Editing a Minibinder Against a VapC Toxin

The target is a VapC family toxin from a type II toxin-antitoxin system: MFISVKNREEDCNYCEKILDSIDDRKLEGIISTIVVAEVLVGFYQNKEVQEGEKFMMHVLQKYKVIPVGIEISNKAAKLRSESNIKLPDAIVAVTAFDADFLITKDDDIKRKIKSAIMPKEFVVKHLQ

The starting binder has 64 residues: MNLTLIRIELIEEHKGDQTWRVYFRDDNGNIVTQTVRRIGKKDDDDDDDKYKYRIVIPLIDLPQ

Folding the sequences together gives this model.
């Protein structure tokens, strides 16, 4: 999601609309610390340290941050053991169990996680 | 003046609202702190203080 908007890919408009709706408080954006780490890796690999720090400050101001604690770890391990979901994705999916939707562009995640929805479908059906 | 981010600490969490203390180091080695609170819904109103939806944002599955 964040990387897609940064790279201005085909789904950029739908992802951007979702991110804007979080900024505008229409939606509650929830983010796992594992996702924060993965986004920061991208900034650091591109030598964009200041941009990474701005991203972190933005997340702290606009998102509900969910650390990967022992309960999430346990649930993610169970989900991983029952499926082919990679562990980082399982952590994110478990974090979404108490939310309304998990936004994903991964077809495999969409099939395996009941609350998963593609950005375009979410915007069209739920952000009218 | 350049500030280097060195530490982030969760100092309060209530009903999903989170308050952070952010620590920086300046060019002289002094510690500078900032308090950051998640900007929640405006609660002084008719109290639609529930968001329309609560959504989890993943790392984006890029088509590359």

The binder's fourth strand, Y53 to I57, slots between two target strands, pairing with the backbone of E28 and I30 on one side and F101 and I103 on the other. Its first three strands cover the target helix bearing E53, M56, M57 and L60. All structures and outcomes here are computed, and none has been confirmed by experiment. Each mutant is built on the current lead, initially the starting binder, and compared with it.

Is I55→L + I60→L likely to strengthen binding?

Result: Yes, likely, and it becomes the current lead. In the fourth strand, L55 keeps the backbone pairing and still rests on target F101, I103 and F122, though it loses I22. Loop residue 60 moves from target M1 and F2 to C15, L19 and K105. Either edit could be responsible.

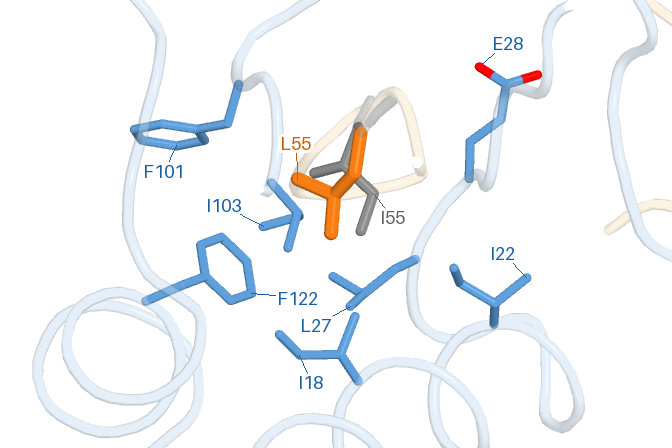
I55→L near target F101, I103 and F122, with the old side chain gray, the new one orange and target residues blue. Throughout, dashed lines are the polar contacts of just the one model drawn; the text follows the consensus of the predictions, so the two can differ.

What is the expected affinity change for L3→F + L5→A + R54→E?

Result: A large decrease, with no reliable bound structure. Binder L3 had no steady contact, L5 lay against target E53 and M56, and R54 formed a salt bridge with target D100. Alanine offers less packing surface, and glutamate near target E28 and D100 may be repelled, but the causes cannot be separated.

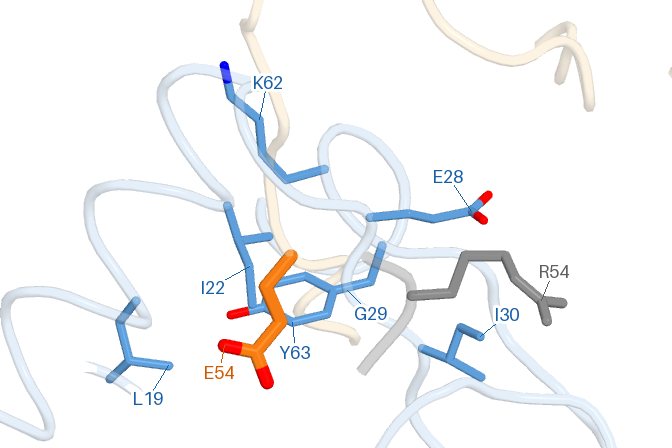
R54→E laid onto the earlier design's pose, near target E28, G29 and I30.

Were the binder to carry L55→D + P63→D, how would it fare?

Result: Likely far worse than the current lead, and the model cannot place it with confidence. Binder P63, in the tail, touched target C12, while L55 occupied the hydrophobic patch around target F101. Burying a charge there is plausibly costly, though either aspartate may contribute.

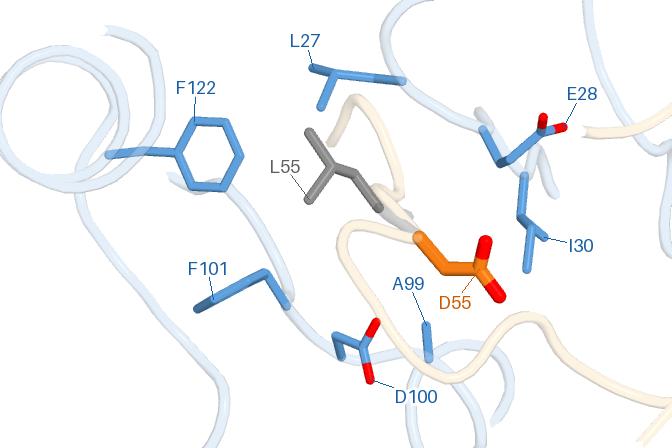
L55→D near target L27, F101 and F122.

Consider L55→S. Does it raise, lower or preserve binding?

Result: It is predicted to lower it sharply, again without a dependable pose. This single edit isolates position 55. Serine is small and polar, so it probably cannot replace leucine's packing against target F101, I103 and F122.

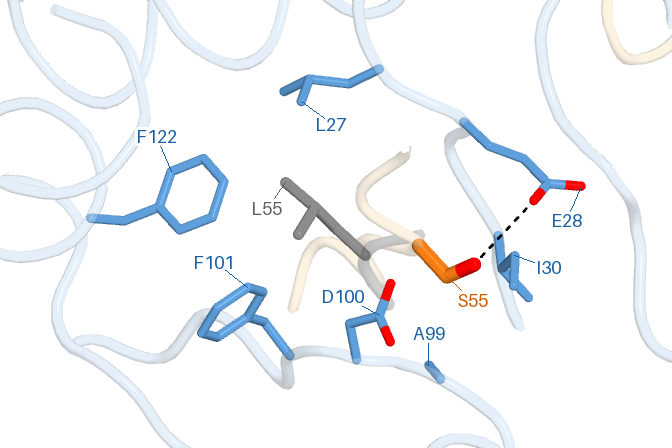
L55→S near target L27, F101 and F122.

Does I39→R + P63→L make this a weaker binder?

Result: No, it is predicted to be stronger, and both edits carry forward. Loop residue 39 only grazes target R25, where isoleucine had packed. L63 reaches target L19, V39 and F55, a greasy surface that suits leucine, and binder L5 gains a backbone hydrogen bond to target E53. Neither edit can claim the gain alone.

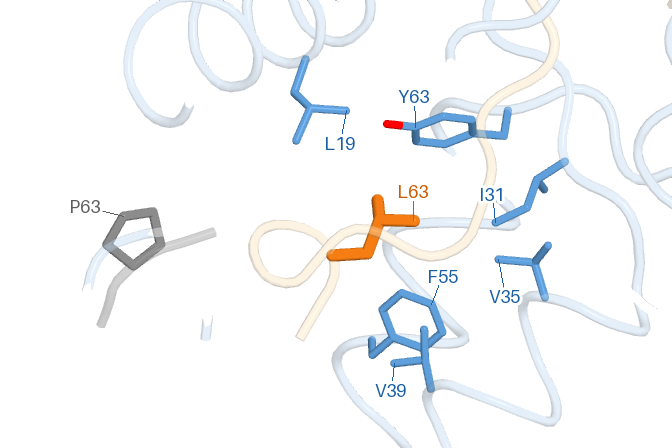
P63→L near target L19, V39 and F55, with the old binder laid onto the new pose.

Does L55→I + L60→M give better affinity than the current lead has?

Result: No, predicted affinity is about equal, so the lead stands. I55 holds the same hydrophobic patch and adds target L27, while residue 60 shifts from target K105 to I103 and T104. Both positions seem to tolerate similar nonpolar side chains.

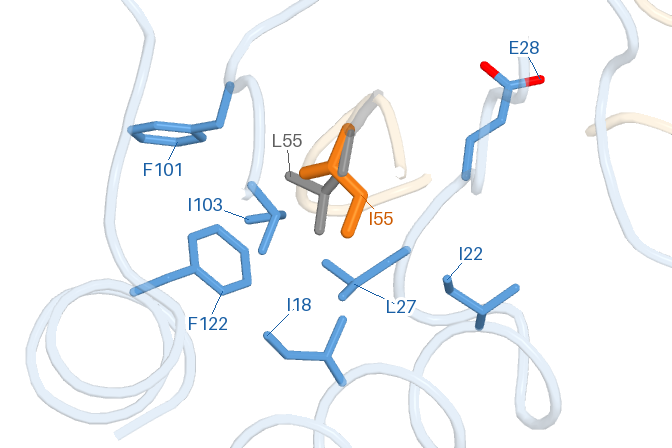
L55→I near target L27, F101, I103 and F122.

Is L5→M + D44→E + P58→G likely to strengthen binding?

Result: Yes, likely, and all three edits join the lead. In the first strand, the longer M5 keeps target E53 and M56 and adds M57. G58 trades packing on target I103 for a backbone hydrogen bond to it. Glycine has the amide hydrogen that proline lacks, which may extend the strand pairing. Loop residue 44 has no steady contact before or after. The credit cannot be divided.

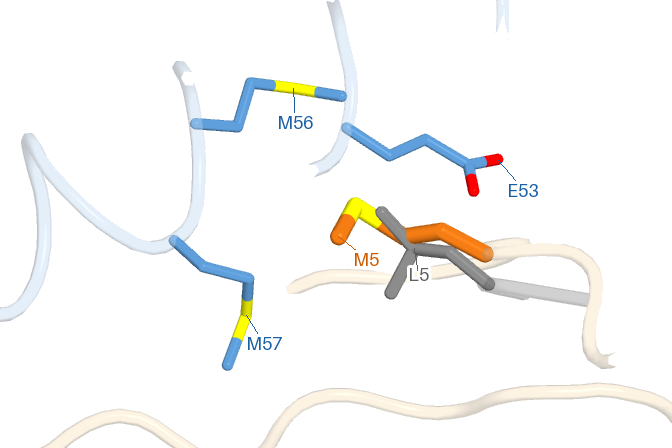
L5→M near target E53, M56 and M57.

What is the expected affinity change for D17→S + D61→S?

Result: None to speak of, and neither edit is kept. Binder residue 17, in the second strand, makes no lasting contact either way. Tail residue 61 swaps a glancing touch on target K105 for a backbone hydrogen bond to E38, while binder I57 loses its packing on target I103.

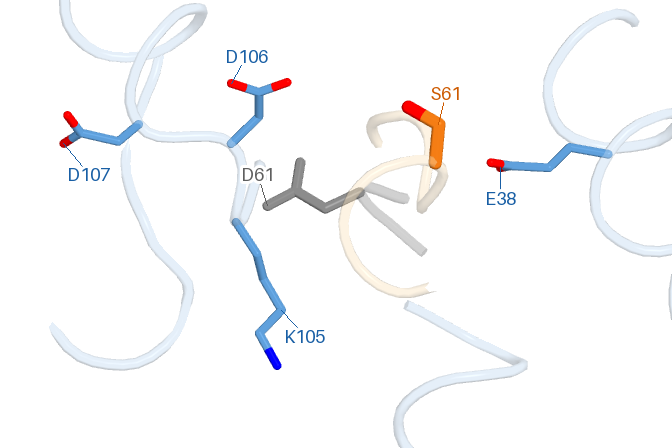
D61→S near target E38, K105 and D106.

Were the binder to carry K42→D + D61→S, how would it fare?

Result: Likely on par with the current lead, which stays. Loop residue 42 merely brushes target R25 with either charge. S61 again bonds to target E38, so an added hydrogen bond need not improve the prediction.

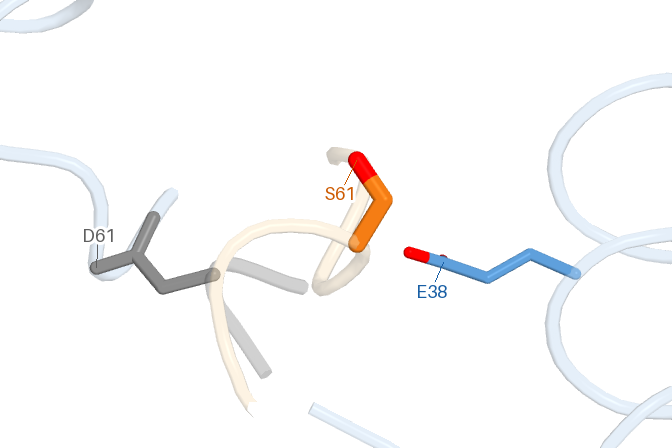
D61→S near target E38, with the old binder laid onto the new pose.

Consider L55→S + L59→P. Does it raise, lower or preserve binding?

Result: It lowers predicted binding greatly. S55 keeps its backbone bonds but loses target F101 and F122. Just past the strand, L59 touched target V35, E38, P88, D89 and V92, of which proline keeps only V92. Together with the earlier serine mutant, this suggests that backbone pairing needs hydrophobic packing to support it.

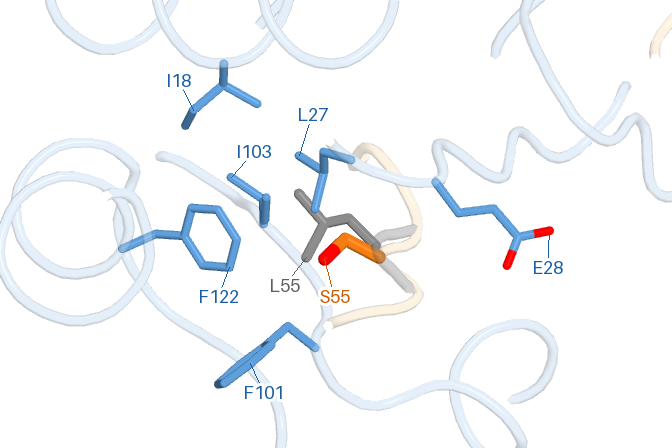
L55→S near target F101, I103 and F122.

Does M5→K + V22→M + L60→S make this a weaker binder?

Result: Yes, far weaker in the prediction. K5 hardly meets the target helix that methionine packed against. In the second strand, M22 touches target M57 as valine did. S60 leaves target E38 and hydrogen bonds to T104 and the backbone of K105 and D106. These polar gains may not repay the lost packing, though no edit is isolated.

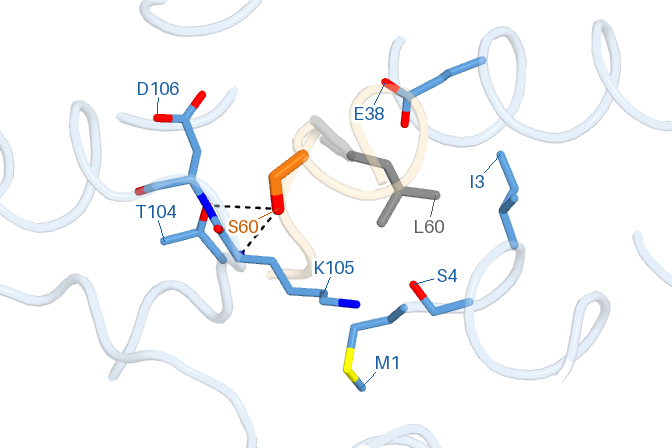
L60→S near target E38, T104, K105 and D106.

Does V22→F + L63→H give better affinity than the current lead has?

Result: No, predicted affinity is much poorer. F22 touches target L60 as well as M57, but binder M5 loses M57 and binder I8 moves from L60 to M56. The ring may crowd its neighbours. Residue 63 has no steady contact in this lead or as histidine, so its role is unclear.

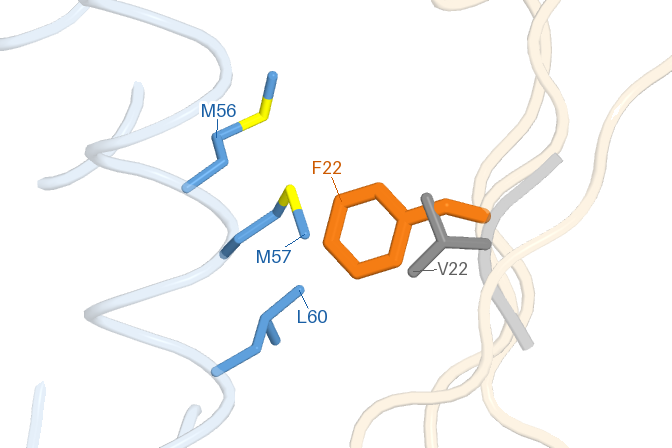
V22→F near target M56, M57 and L60.

Is D17→S + G40→S likely to strengthen binding?

Result: Yes, likely, and this becomes the lead. S17 again has no steady contact, and loop residue 40, which skimmed target R25, now skims E28 too. Nearby, binder K41 gains packing and a hydrogen bond to the backbone of target R25, and binder E44 forms a salt bridge with that arginine. The benefit may come indirectly, from a resettled loop.

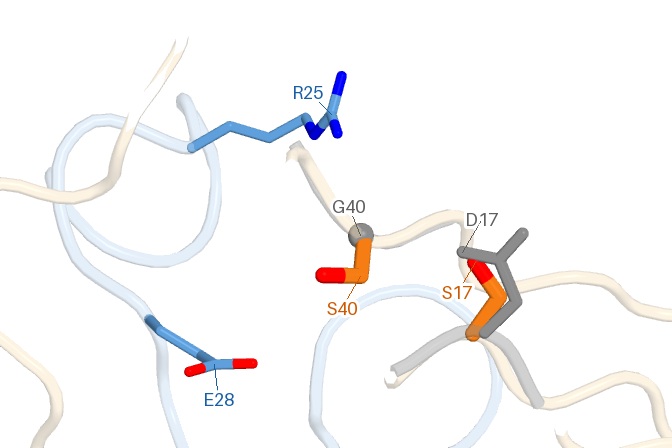
G40→S and D17→S, with target R25 and E28.

What is the expected affinity change for K42→D?

Result: An increase, so the edit carries forward. Binder K42 had no steady contact in this lead, and D42 sits near the like-charged target E28, which hardly explains a gain. Binder R54 does acquire a salt bridge with that glutamate. The same edit was neutral alongside D61→S, so its value may depend on context.

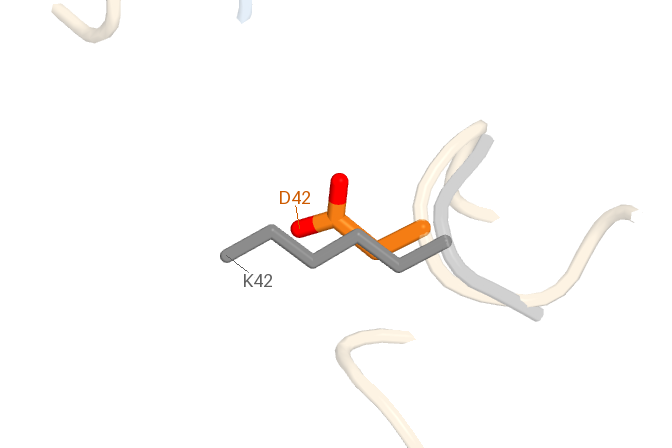
K42→D, with no target residue close enough to be drawn.

Were the binder to carry I8→E + G16→A, how would it fare?

Result: Likely far worse, with no trustworthy complex. I8, in the first strand, packed against target L60, a poor partner for a carboxylate. Binder G16 only grazed target K64, but alanine could strain its loop. Either change may be at fault.

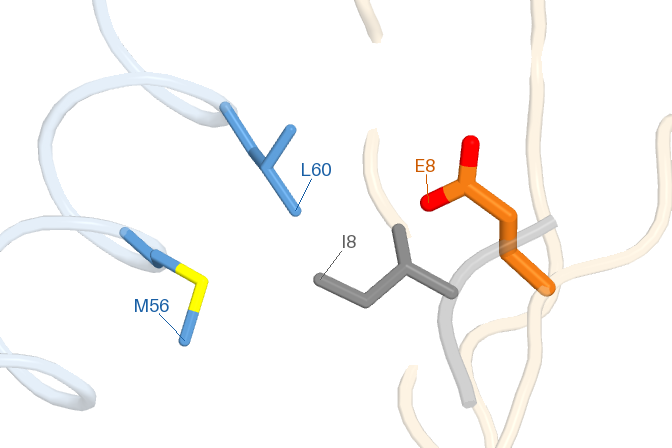
I8→E laid onto the earlier design's pose, near target M56 and L60.

Consider M5→K + R54→K. Does it raise, lower or preserve binding?

Result: It lowers predicted binding, and the lead is unchanged. K5 again makes only faint contact with the target helix. K54 preserves the charge and backbone bonds but loses the salt bridge to target E28 and the packing on A99. Both losses could matter.

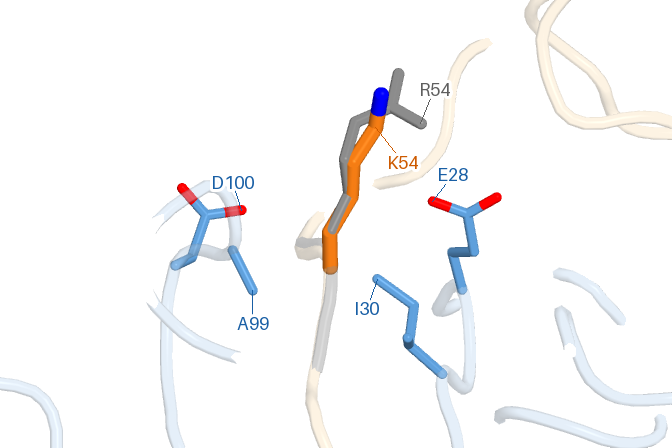
R54→K near target E28, A99 and D100.

The best design overall is the lead that took on K42→D, predicted to bind far better than the start. It carries L5→M + D17→S + I39→R + G40→S + K42→D + D44→E + I55→L + P58→G + I60→L + P63→L.

Its sequence is: MNLTMIRIELIEEHKGSQTWRVYFRDDNGNIVTQTVRRRSKDDEDDDDDKYKYRLVIGLLDLLQ

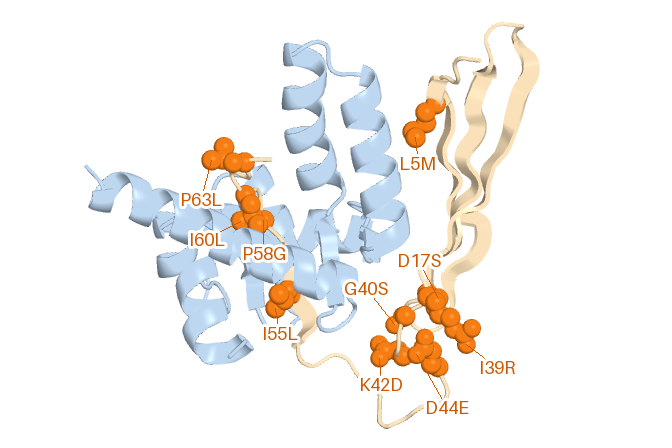
The whole final complex, with the target pale blue, the binder pale orange and side chains that differ from the start as orange spheres.

The predictions favor a binder strand paired on both edges, with Y53, V56 and I57 packed against the target and glycine at 58 adding a backbone bond. The clearest need is leucine or isoleucine at binder position 55, against target F101, I103 and F122. With less certainty, since these edits came in groups, they favor arginine at 54 beside target E28 and D100, leucine at 59, leucine or methionine at 60, and M5, I8 and a compact V22 over the target helix. A polar binder loop suits target R25. Avoid serine or aspartate at 55, and be wary of charges at 5 and 8, glutamate at 54, a bulky ring at 22, and trading hydrophobic packing for hydrogen bonds.